A valine on a helix of the target, a DUF2007 domain-containing protein from an Acidobacteriota bacterium, lies amid a patch of alanines and leucines edged by glutamates. A helical minibinder of 91 residues is modelled against this patch. All structures and outcomes here are computed, and none comes from an experiment.

Target sequence: MQHDTLVPVFTAGDLSANAEAEVLKALLESAGIPAIIRHTPPTFQRPGGVSLLVLSGDQSDAEELIRDAREEAIEAD

Starting binder: SLLEELEREAYRLIRKADGFMRDLMKEFFRRVQRVVREAEREEGGASAEELIRRLRRLVREFPEGDQAFLRLFLAVLEPVIRKYKRRMAAQ

This is the structural model for those sequences.
């Protein structure tokens, strides 16, 4: 059954995380998972944020890939 | 060349960053270029996994607070290294 919803797989509460979002997007796309970065502009009440979104059907694979990338670097030590 | 392929991917991401994160990525990649250049001059060349291991050790030379991000940046580059070395072995 096809799902047309976008779901977050990485979220940060400020725009300083933009570089990390771009790196994660590149990681997912290299594995064939399309991803989109969405920015929430800052307001006088909060600094804004960034989200990395994938199709809901890709959520599990995307989260696993991100987790494995972070854990693989630790294990290689 | 491996360096040219790595540079293309790394600078694509660096151009999208700004501020401190861009400077951090540039400094890290400068060090990556040096490691790769030295490894490629070795007789027989380093294997993909040997090169990746050297680069993962390089991450540990950076401040602890930056290491998680740099590991992710490196993870984007690792497939480039593996694909390149696989192509060279098939020739």
């Amino acid at each position: 059954m096809q799902h047309d919803t976008l779901v977050p797989v990485f979220t940060a509460g400020d725009l300083s995380a933009n570089a990390e979002a771009e790196v994660l997007k590149a990681l997912l796309e290299s594995a064939g998972i399309p991803a989109i970065i969405r920015h929430t502009p800052p307001t006088f009440q909060r600094p804004g944020g960034v989200s990395l979104l994938v199709l809901s059907g890709d959520q599990s694979d995307a989260e696993e890939l991100i987790r494995d990338a972070r854990e693989e670097a630790i294990e290689a030590d | 060349s491996l360096l040219e392929e790595l540079e293309r991917e790394a600078y694509r991401l660096i151009r999208k960053a700004d501020g401190f994160m861009r400077d951090l990525m540039k400094e890290f990649f400068r060090r990556v270029q040096r490691v790769v250049r030295e490894a490629e001059r070795e007789e027989g060349g380093a294997s993909a996994e040997e090169l990746i291991r050297r680069l993962r050790r390089l991450v540990r030379e950076f401040p602890e607070g930056d290491q998680a991000f740099l590991r992710l940046f490196l993870a984007v580059l690792e497939p480039v290294i593996r694909k390149y070395k696989r192509r060279m072995a098939a020739q």

That valine is target Val23. The binder's fourth helix lays Phe69, Leu72 and Val76 across the patch, while its first helix meets target Glu22. Each variant is made from, and compared with, the working design, the best binder so far. All swaps are in the binder.

## Positions 73 and 82

The first variant swaps phenylalanine 73 to leucine and arginine 82 to glutamine, both in the fourth helix. Phe73 grazes target Val23, and Arg82 has no lasting contact. I read the pair as a predicted loss for binding. Leu73 settles against Val23, but binder Leu13 leaves target Ala26 and binder Arg56 loses its salt bridge to target Glu72. Neither swap can be blamed alone.

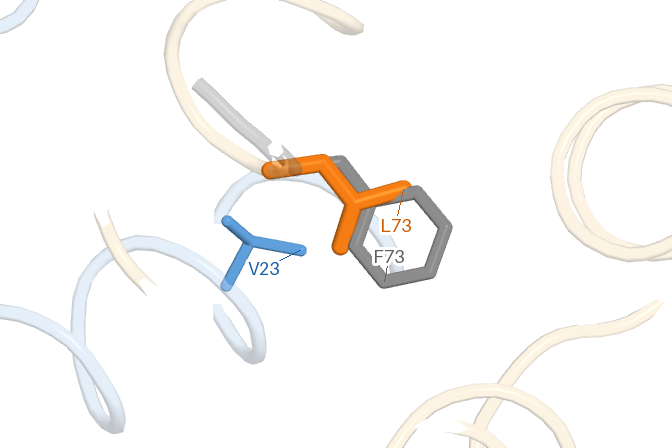
Phenylalanine 73 to leucine beside target Val23, with the old side chain gray, the new one orange and the target blue. In every panel, a dashed line is a polar contact in that particular model; the text counts only contacts that most of the models share.

## Phenylalanine at 13

Leucine 13 to phenylalanine enlarges a first-helix residue resting on target Glu22, Val23 and Ala26. In this binder, the swap sharply reduces predicted binding. No reliable placement emerges, perhaps because the ring is too bulky to fit between the helices.

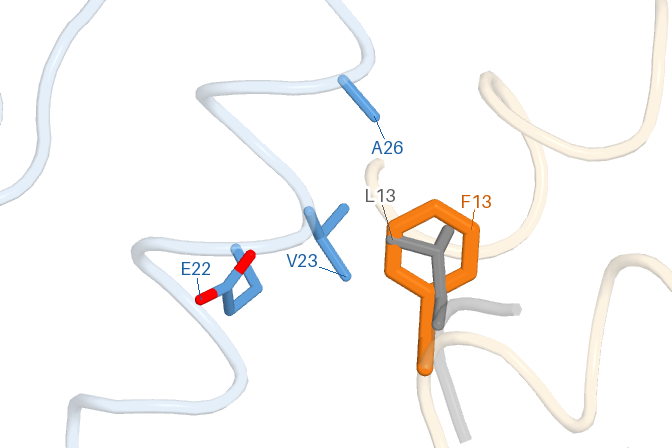
Leucine 13 to phenylalanine, with target Glu22, Val23 and Ala26.

## Glutamine at 72

Leucine 72 to glutamine alters a fourth-helix residue lodged among target Glu20, Leu24, Ala69 and Arg70. The swap seems to hurt modelled binding badly. The binder's position becomes uncertain, plausibly because an amide is costly to bury where leucine sat.

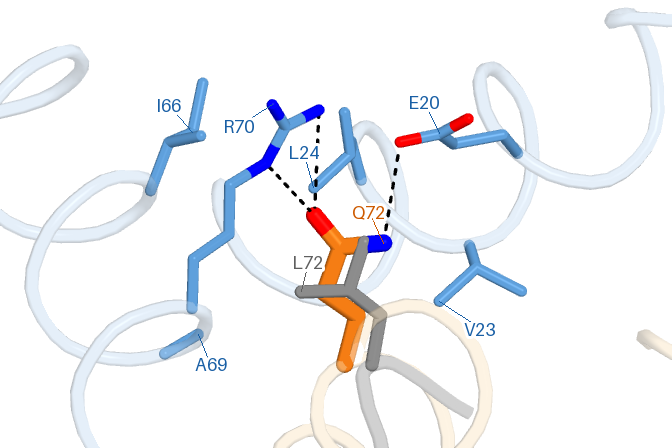
Leucine 72 to glutamine, with target Glu20, Leu24, Ala69 and Arg70.

## Methionine at 13

Leucine 13 to methionine changes the side chain lying against target Glu22, Val23 and Ala26. Following this swap, the binder is expected to bind more weakly. Met13 keeps Val23 and Ala26 but misses Glu22, suggesting that compact, branched leucine fits better than a flexible chain.

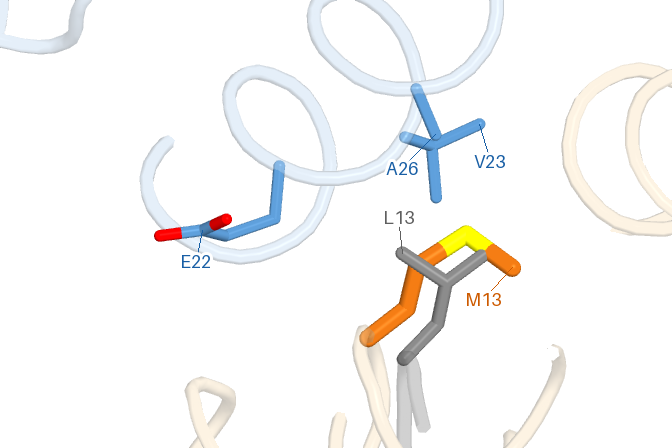
Leucine 13 to methionine, with target Glu22, Val23 and Ala26.

## Tyrosine at 16

Lysine 16 to tyrosine replaces a first-helix residue that lies along target Glu22 and forms a salt bridge with it. For this variant, predicted binding deteriorates greatly. There is no dependable model of the complex, but a neutral ring cannot pair charges with glutamate, which may be the cause.

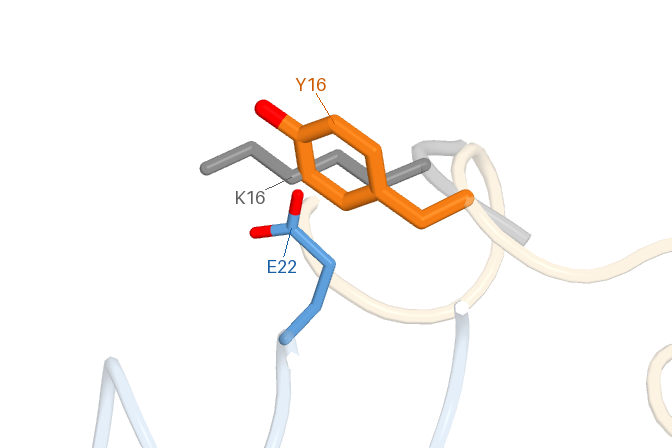
Lysine 16 to tyrosine, with target Glu22.

## Positions 71 and 75

Arginine 71 to tryptophan and alanine 75 to lysine come together in the fourth helix. Arg71 rests on target Ala73, while Ala75 only brushes target Leu27 and Ala69. As I see it, the pair is a predicted gain for binding, and both enter the working design.

Trp71 spreads over target Glu72, Ala73 and Ala76. Lys75 lies against Ala69 and forms a salt bridge with Glu72, whose close approach to the like-charged binder Glu78 disappears. Broader packing and better charge pairing may both contribute, though this variant cannot separate them.

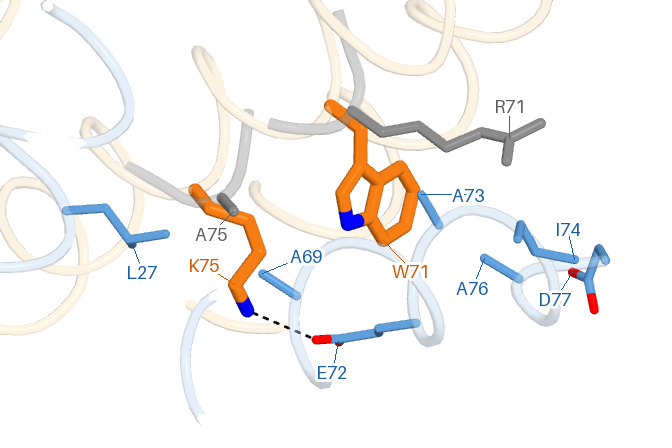
Arginine 71 to tryptophan and alanine 75 to lysine, with target Ala69, Glu72, Ala73 and Ala76.

## Leucine at 76

Valine 76 to leucine lengthens a fourth-helix side chain seated on target Ala26 and Leu27. Here the swap greatly reduces computed binding. Leu76 keeps both partners and adds target Val23, but binder Leu13 loses target Glu22. The extra bulk may wedge the surfaces apart.

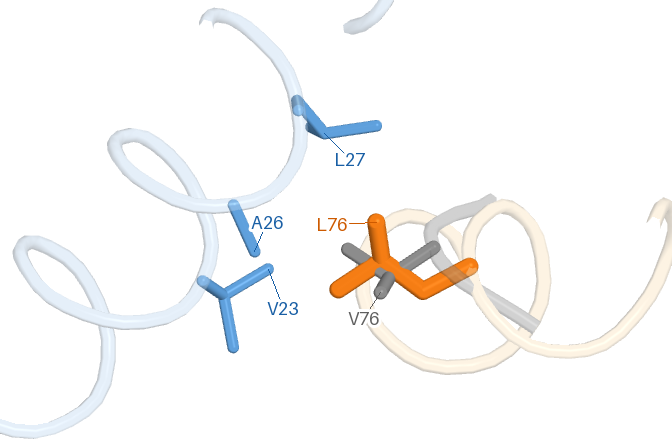
Valine 76 to leucine, with target Val23, Ala26 and Leu27.

## Leucine at 17

Alanine 17 to leucine enlarges a loop residue that just reaches target Ala19. It seems to matter little for predicted binding and is not kept. Leu17 covers target Ala19 and Glu22, but binder Lys16 loses a backbone hydrogen bond to target Asn18 and nears the like charge of target Lys25. These effects may cancel.

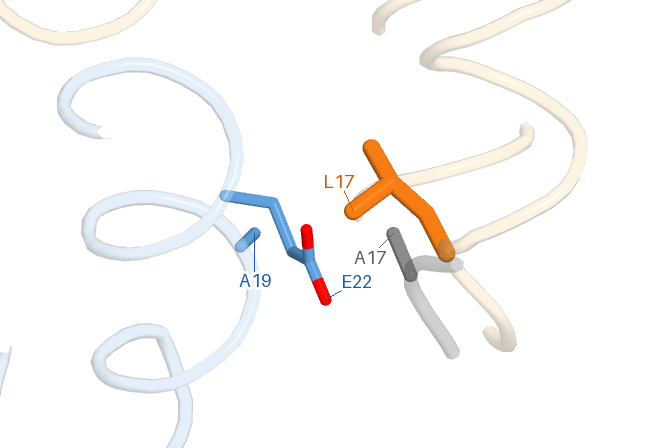
Alanine 17 to leucine, with target Ala19 and Glu22.

## Asparagine at 79

Proline 79 to asparagine changes a fourth-helix residue with no persistent target contact. After this swap, the binder is predicted to bind more strongly, and it becomes the working design. Asn79 forms a hydrogen bond with target Ser30. This polar pairing probably helps, as may the removal of a proline, which lacks the backbone hydrogen that a regular helix uses.

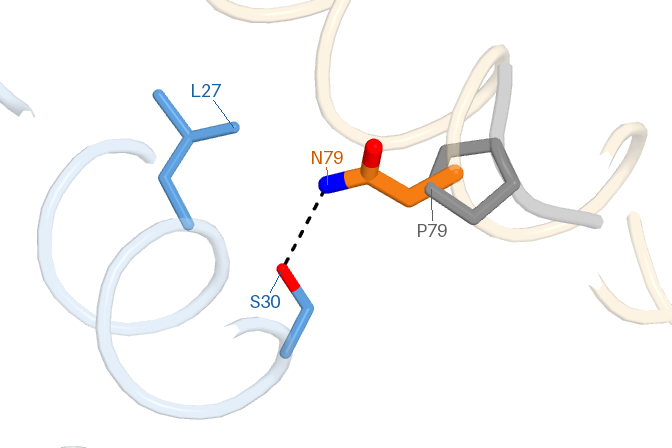
Proline 79 to asparagine, with target Leu27 and Ser30.

## Isoleucine at 73

Phenylalanine 73 to isoleucine replaces a ring that now rests on target Val23. For this variant, modelled binding deteriorates steeply. Ile73 still meets Val23, so the contacts offer no clear explanation. Together with the earlier leucine variant, this hints that the ring's size or shape matters.

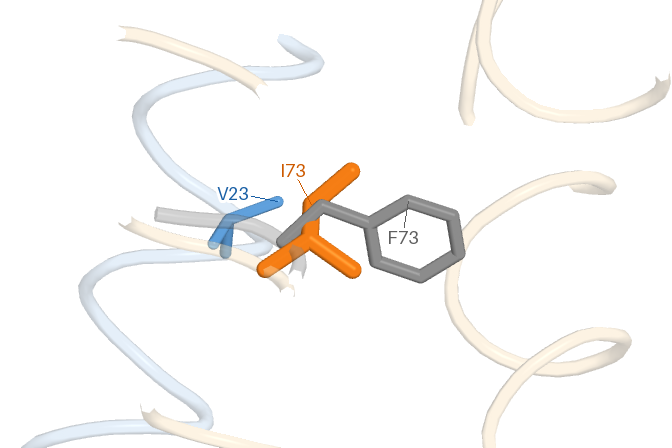
Phenylalanine 73 to isoleucine, with target Val23.

## Tryptophan at 72

Leucine 72 to tryptophan changes the residue held by target Glu20, Leu24, Ala69 and Arg70. I take the prediction as a large loss for binding. Trp72 reaches target Ile66 and hydrogen-bonds to its backbone, but both it and binder Lys75 lose Ala69. The broad ring likely disturbs the surrounding fit.

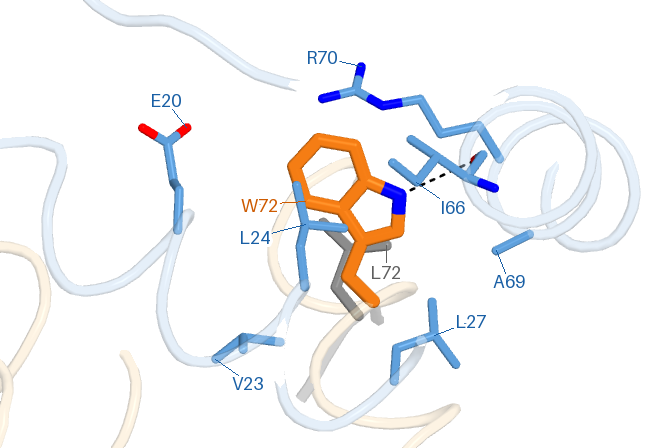
Leucine 72 to tryptophan, with target Glu20, Leu24, Ile66, Ala69 and Arg70.

## Isoleucine at 20

Phenylalanine 20 to isoleucine affects a second-helix residue with no regular partner on the target. In this binder, the swap scarcely alters expected binding and is left behind. Ile20 makes no lasting contact either, which probably explains the indifference.

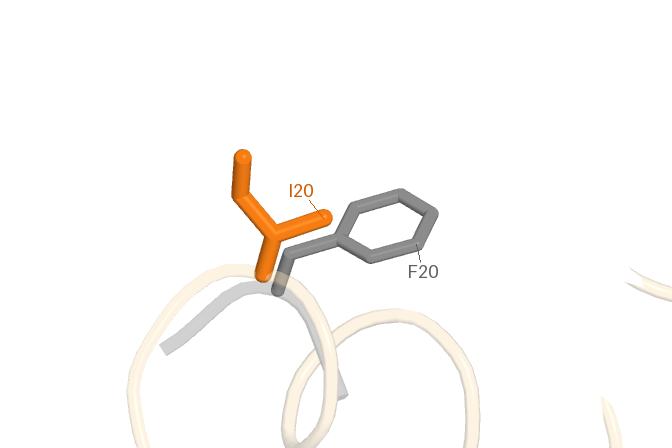
Phenylalanine 20 to isoleucine, with no target residue near enough to draw.

## Histidine at 72

Leucine 72 to histidine again replaces the residue touching target Glu20, Leu24, Ala69 and Arg70. The swap appears to hurt predicted binding severely. His72 retains only Leu24 and Arg70, and a flat, polar ring presumably fills this hollow poorly.

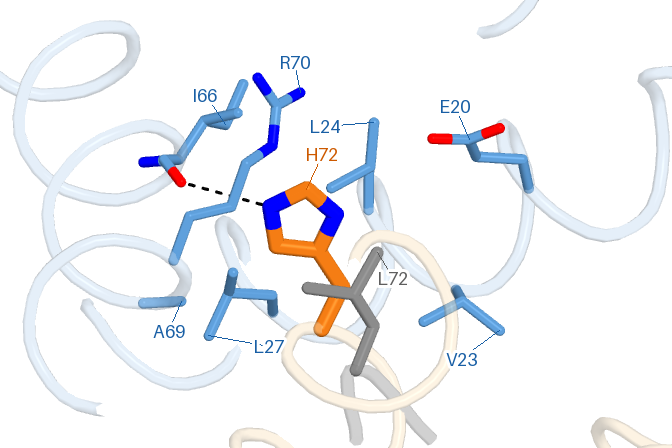
Leucine 72 to histidine, with target Glu20, Leu24, Ala69 and Arg70.

## Methionine at 72

Leucine 72 to methionine puts an unbranched, nonpolar chain among those same target neighbours. Following the swap, the binder is modelled as binding far more weakly. Met72 holds only target Leu24. Since glutamine, tryptophan and histidine also fare badly, the site seems to select leucine's shape as well as its hydrophobicity.

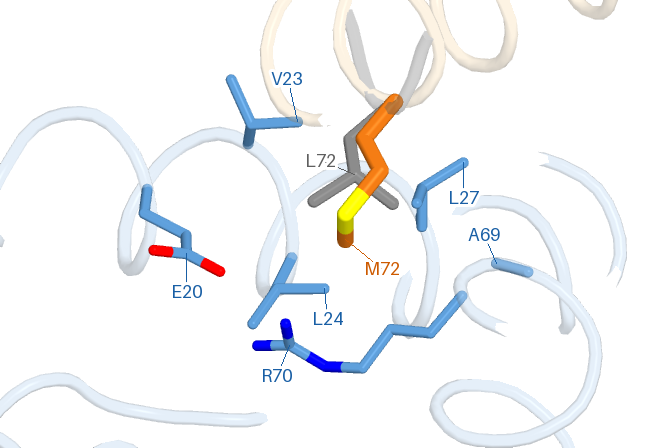
Leucine 72 to methionine, with target Glu20, Leu24, Ala69 and Arg70.

## Positions 60 and 71

Arginine 60 to lysine, in the third helix, accompanies tryptophan 71 to tyrosine. Arg60 forms a salt bridge with target Asp77, and Trp71 covers target Ala73 and Ala76. For this variant, predicted binding persists about unchanged, and neither swap is kept. Lys60 has no stable partner and Tyr71 touches only Ala73, so the lost contacts may be dispensable.

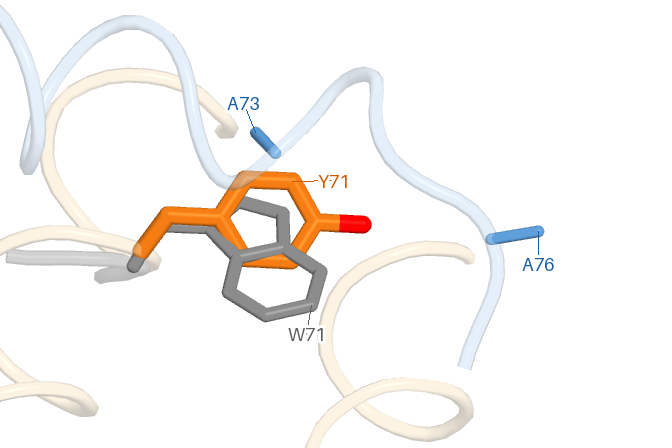
Tryptophan 71 to tyrosine, with target Ala73 and Ala76.

## Valine at 68

Alanine 68 to valine enlarges a fourth-helix residue that makes no consistent target contact. To my eye, this is a computed gain for binding, and it joins the working design. Val68 reaches target Ala73, plausibly filling a small gap. Nearby, binder Trp71 gains packing and a hydrogen bond with target Glu72, while binder Leu72 trades target Glu20 for Leu27.

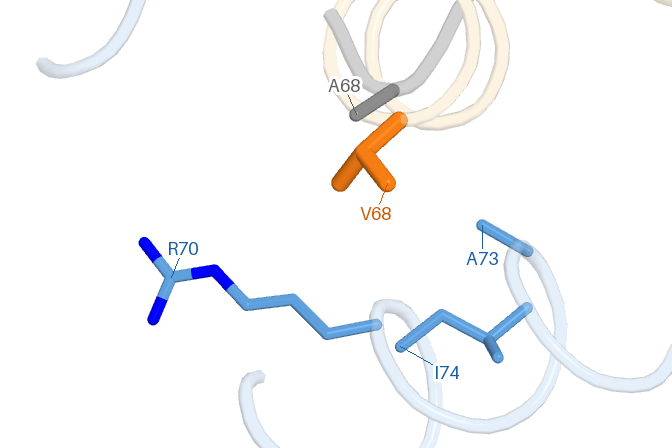
Alanine 68 to valine, with target Arg70, Ala73 and Ile74.

## Phenylalanine at 60

Arginine 60 to phenylalanine replaces a side chain now hydrogen-bonded to the backbone of target Ala73 and Ala76. In this binder, the swap reduces predicted binding. Phe60 leans on target Ala76 and Asp77 but cannot donate hydrogen bonds. Given the tolerated lysine variant, this end of the target helix may prefer a positive partner.

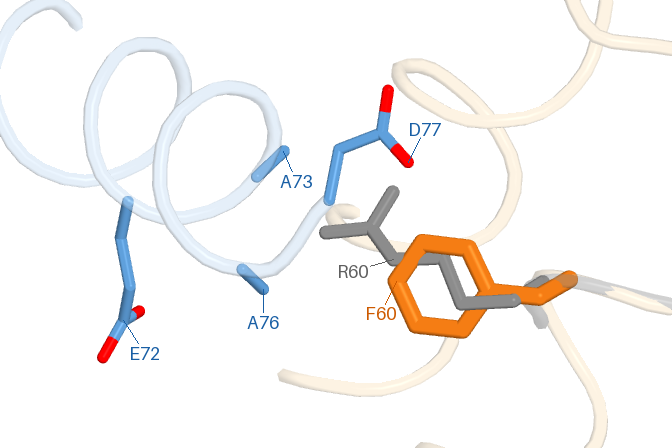
Arginine 60 to phenylalanine, with target Glu72, Ala73, Ala76 and Asp77.

## Glutamate at 75

Lysine 75 to glutamate reverses the charge of a residue that lies on target Leu27 and Ala69 and pairs with target Glu72. The swap seems to hurt computed binding. Glu75 keeps Ala69 but faces Glu72 with a like charge, and binder Trp71 loses its hydrogen bond there. Repulsion in place of attraction is the likely cause.

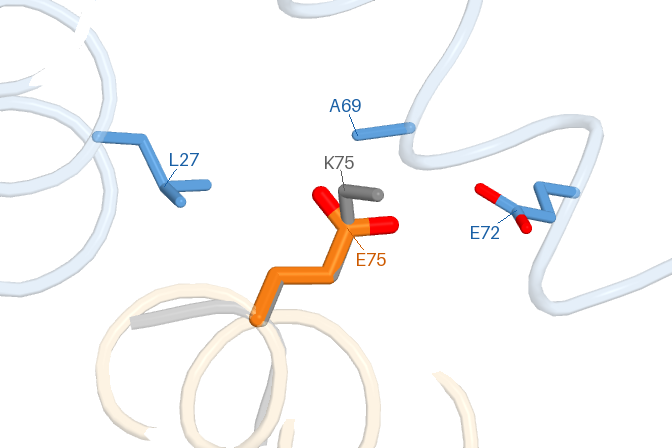
Lysine 75 to glutamate, with target Leu27, Ala69 and Glu72.

## What the target favors

The best design carries alanine 68 to valine, arginine 71 to tryptophan, alanine 75 to lysine and proline 79 to asparagine. It is predicted to bind far better than the starting binder, through a confidently modelled interface.

Final binder: SLLEELEREAYRLIRKADGFMRDLMKEFFRRVQRVVREAEREEGGASAEELIRRLRRLVREFPEGDQVFLWLFLKVLENVIRKYKRRMAAQ

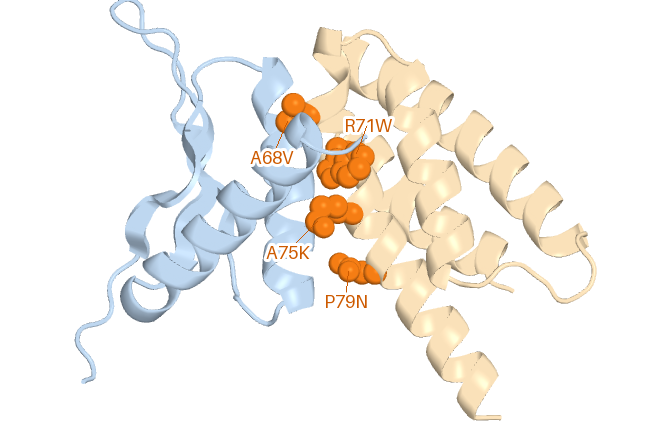
The final complex, with the target pale blue, the binder pale orange and the side chains changed from the start as orange spheres.

The predictions favor a closely fitted nonpolar face on the binder: leucine at 72 between the target's helices, phenylalanine at 73 on target Val23, valine at 76 on target Ala26 and Leu27, and leucine at 13 alongside. Valine at 68, and probably an aromatic ring at 71, extend that face over target Ala73.

Around the rim they favor complementary polar groups: lysines at 16 and 75 for target Glu22 and Glu72, asparagine at 79 for target Ser30, and a positive hydrogen-bond donor at 60. They disfavor extra bulk at 13 or 76, an aromatic ring at 16 or 60, an acid at 75, and every tested replacement at 72 or 73, even those that stay hydrophobic.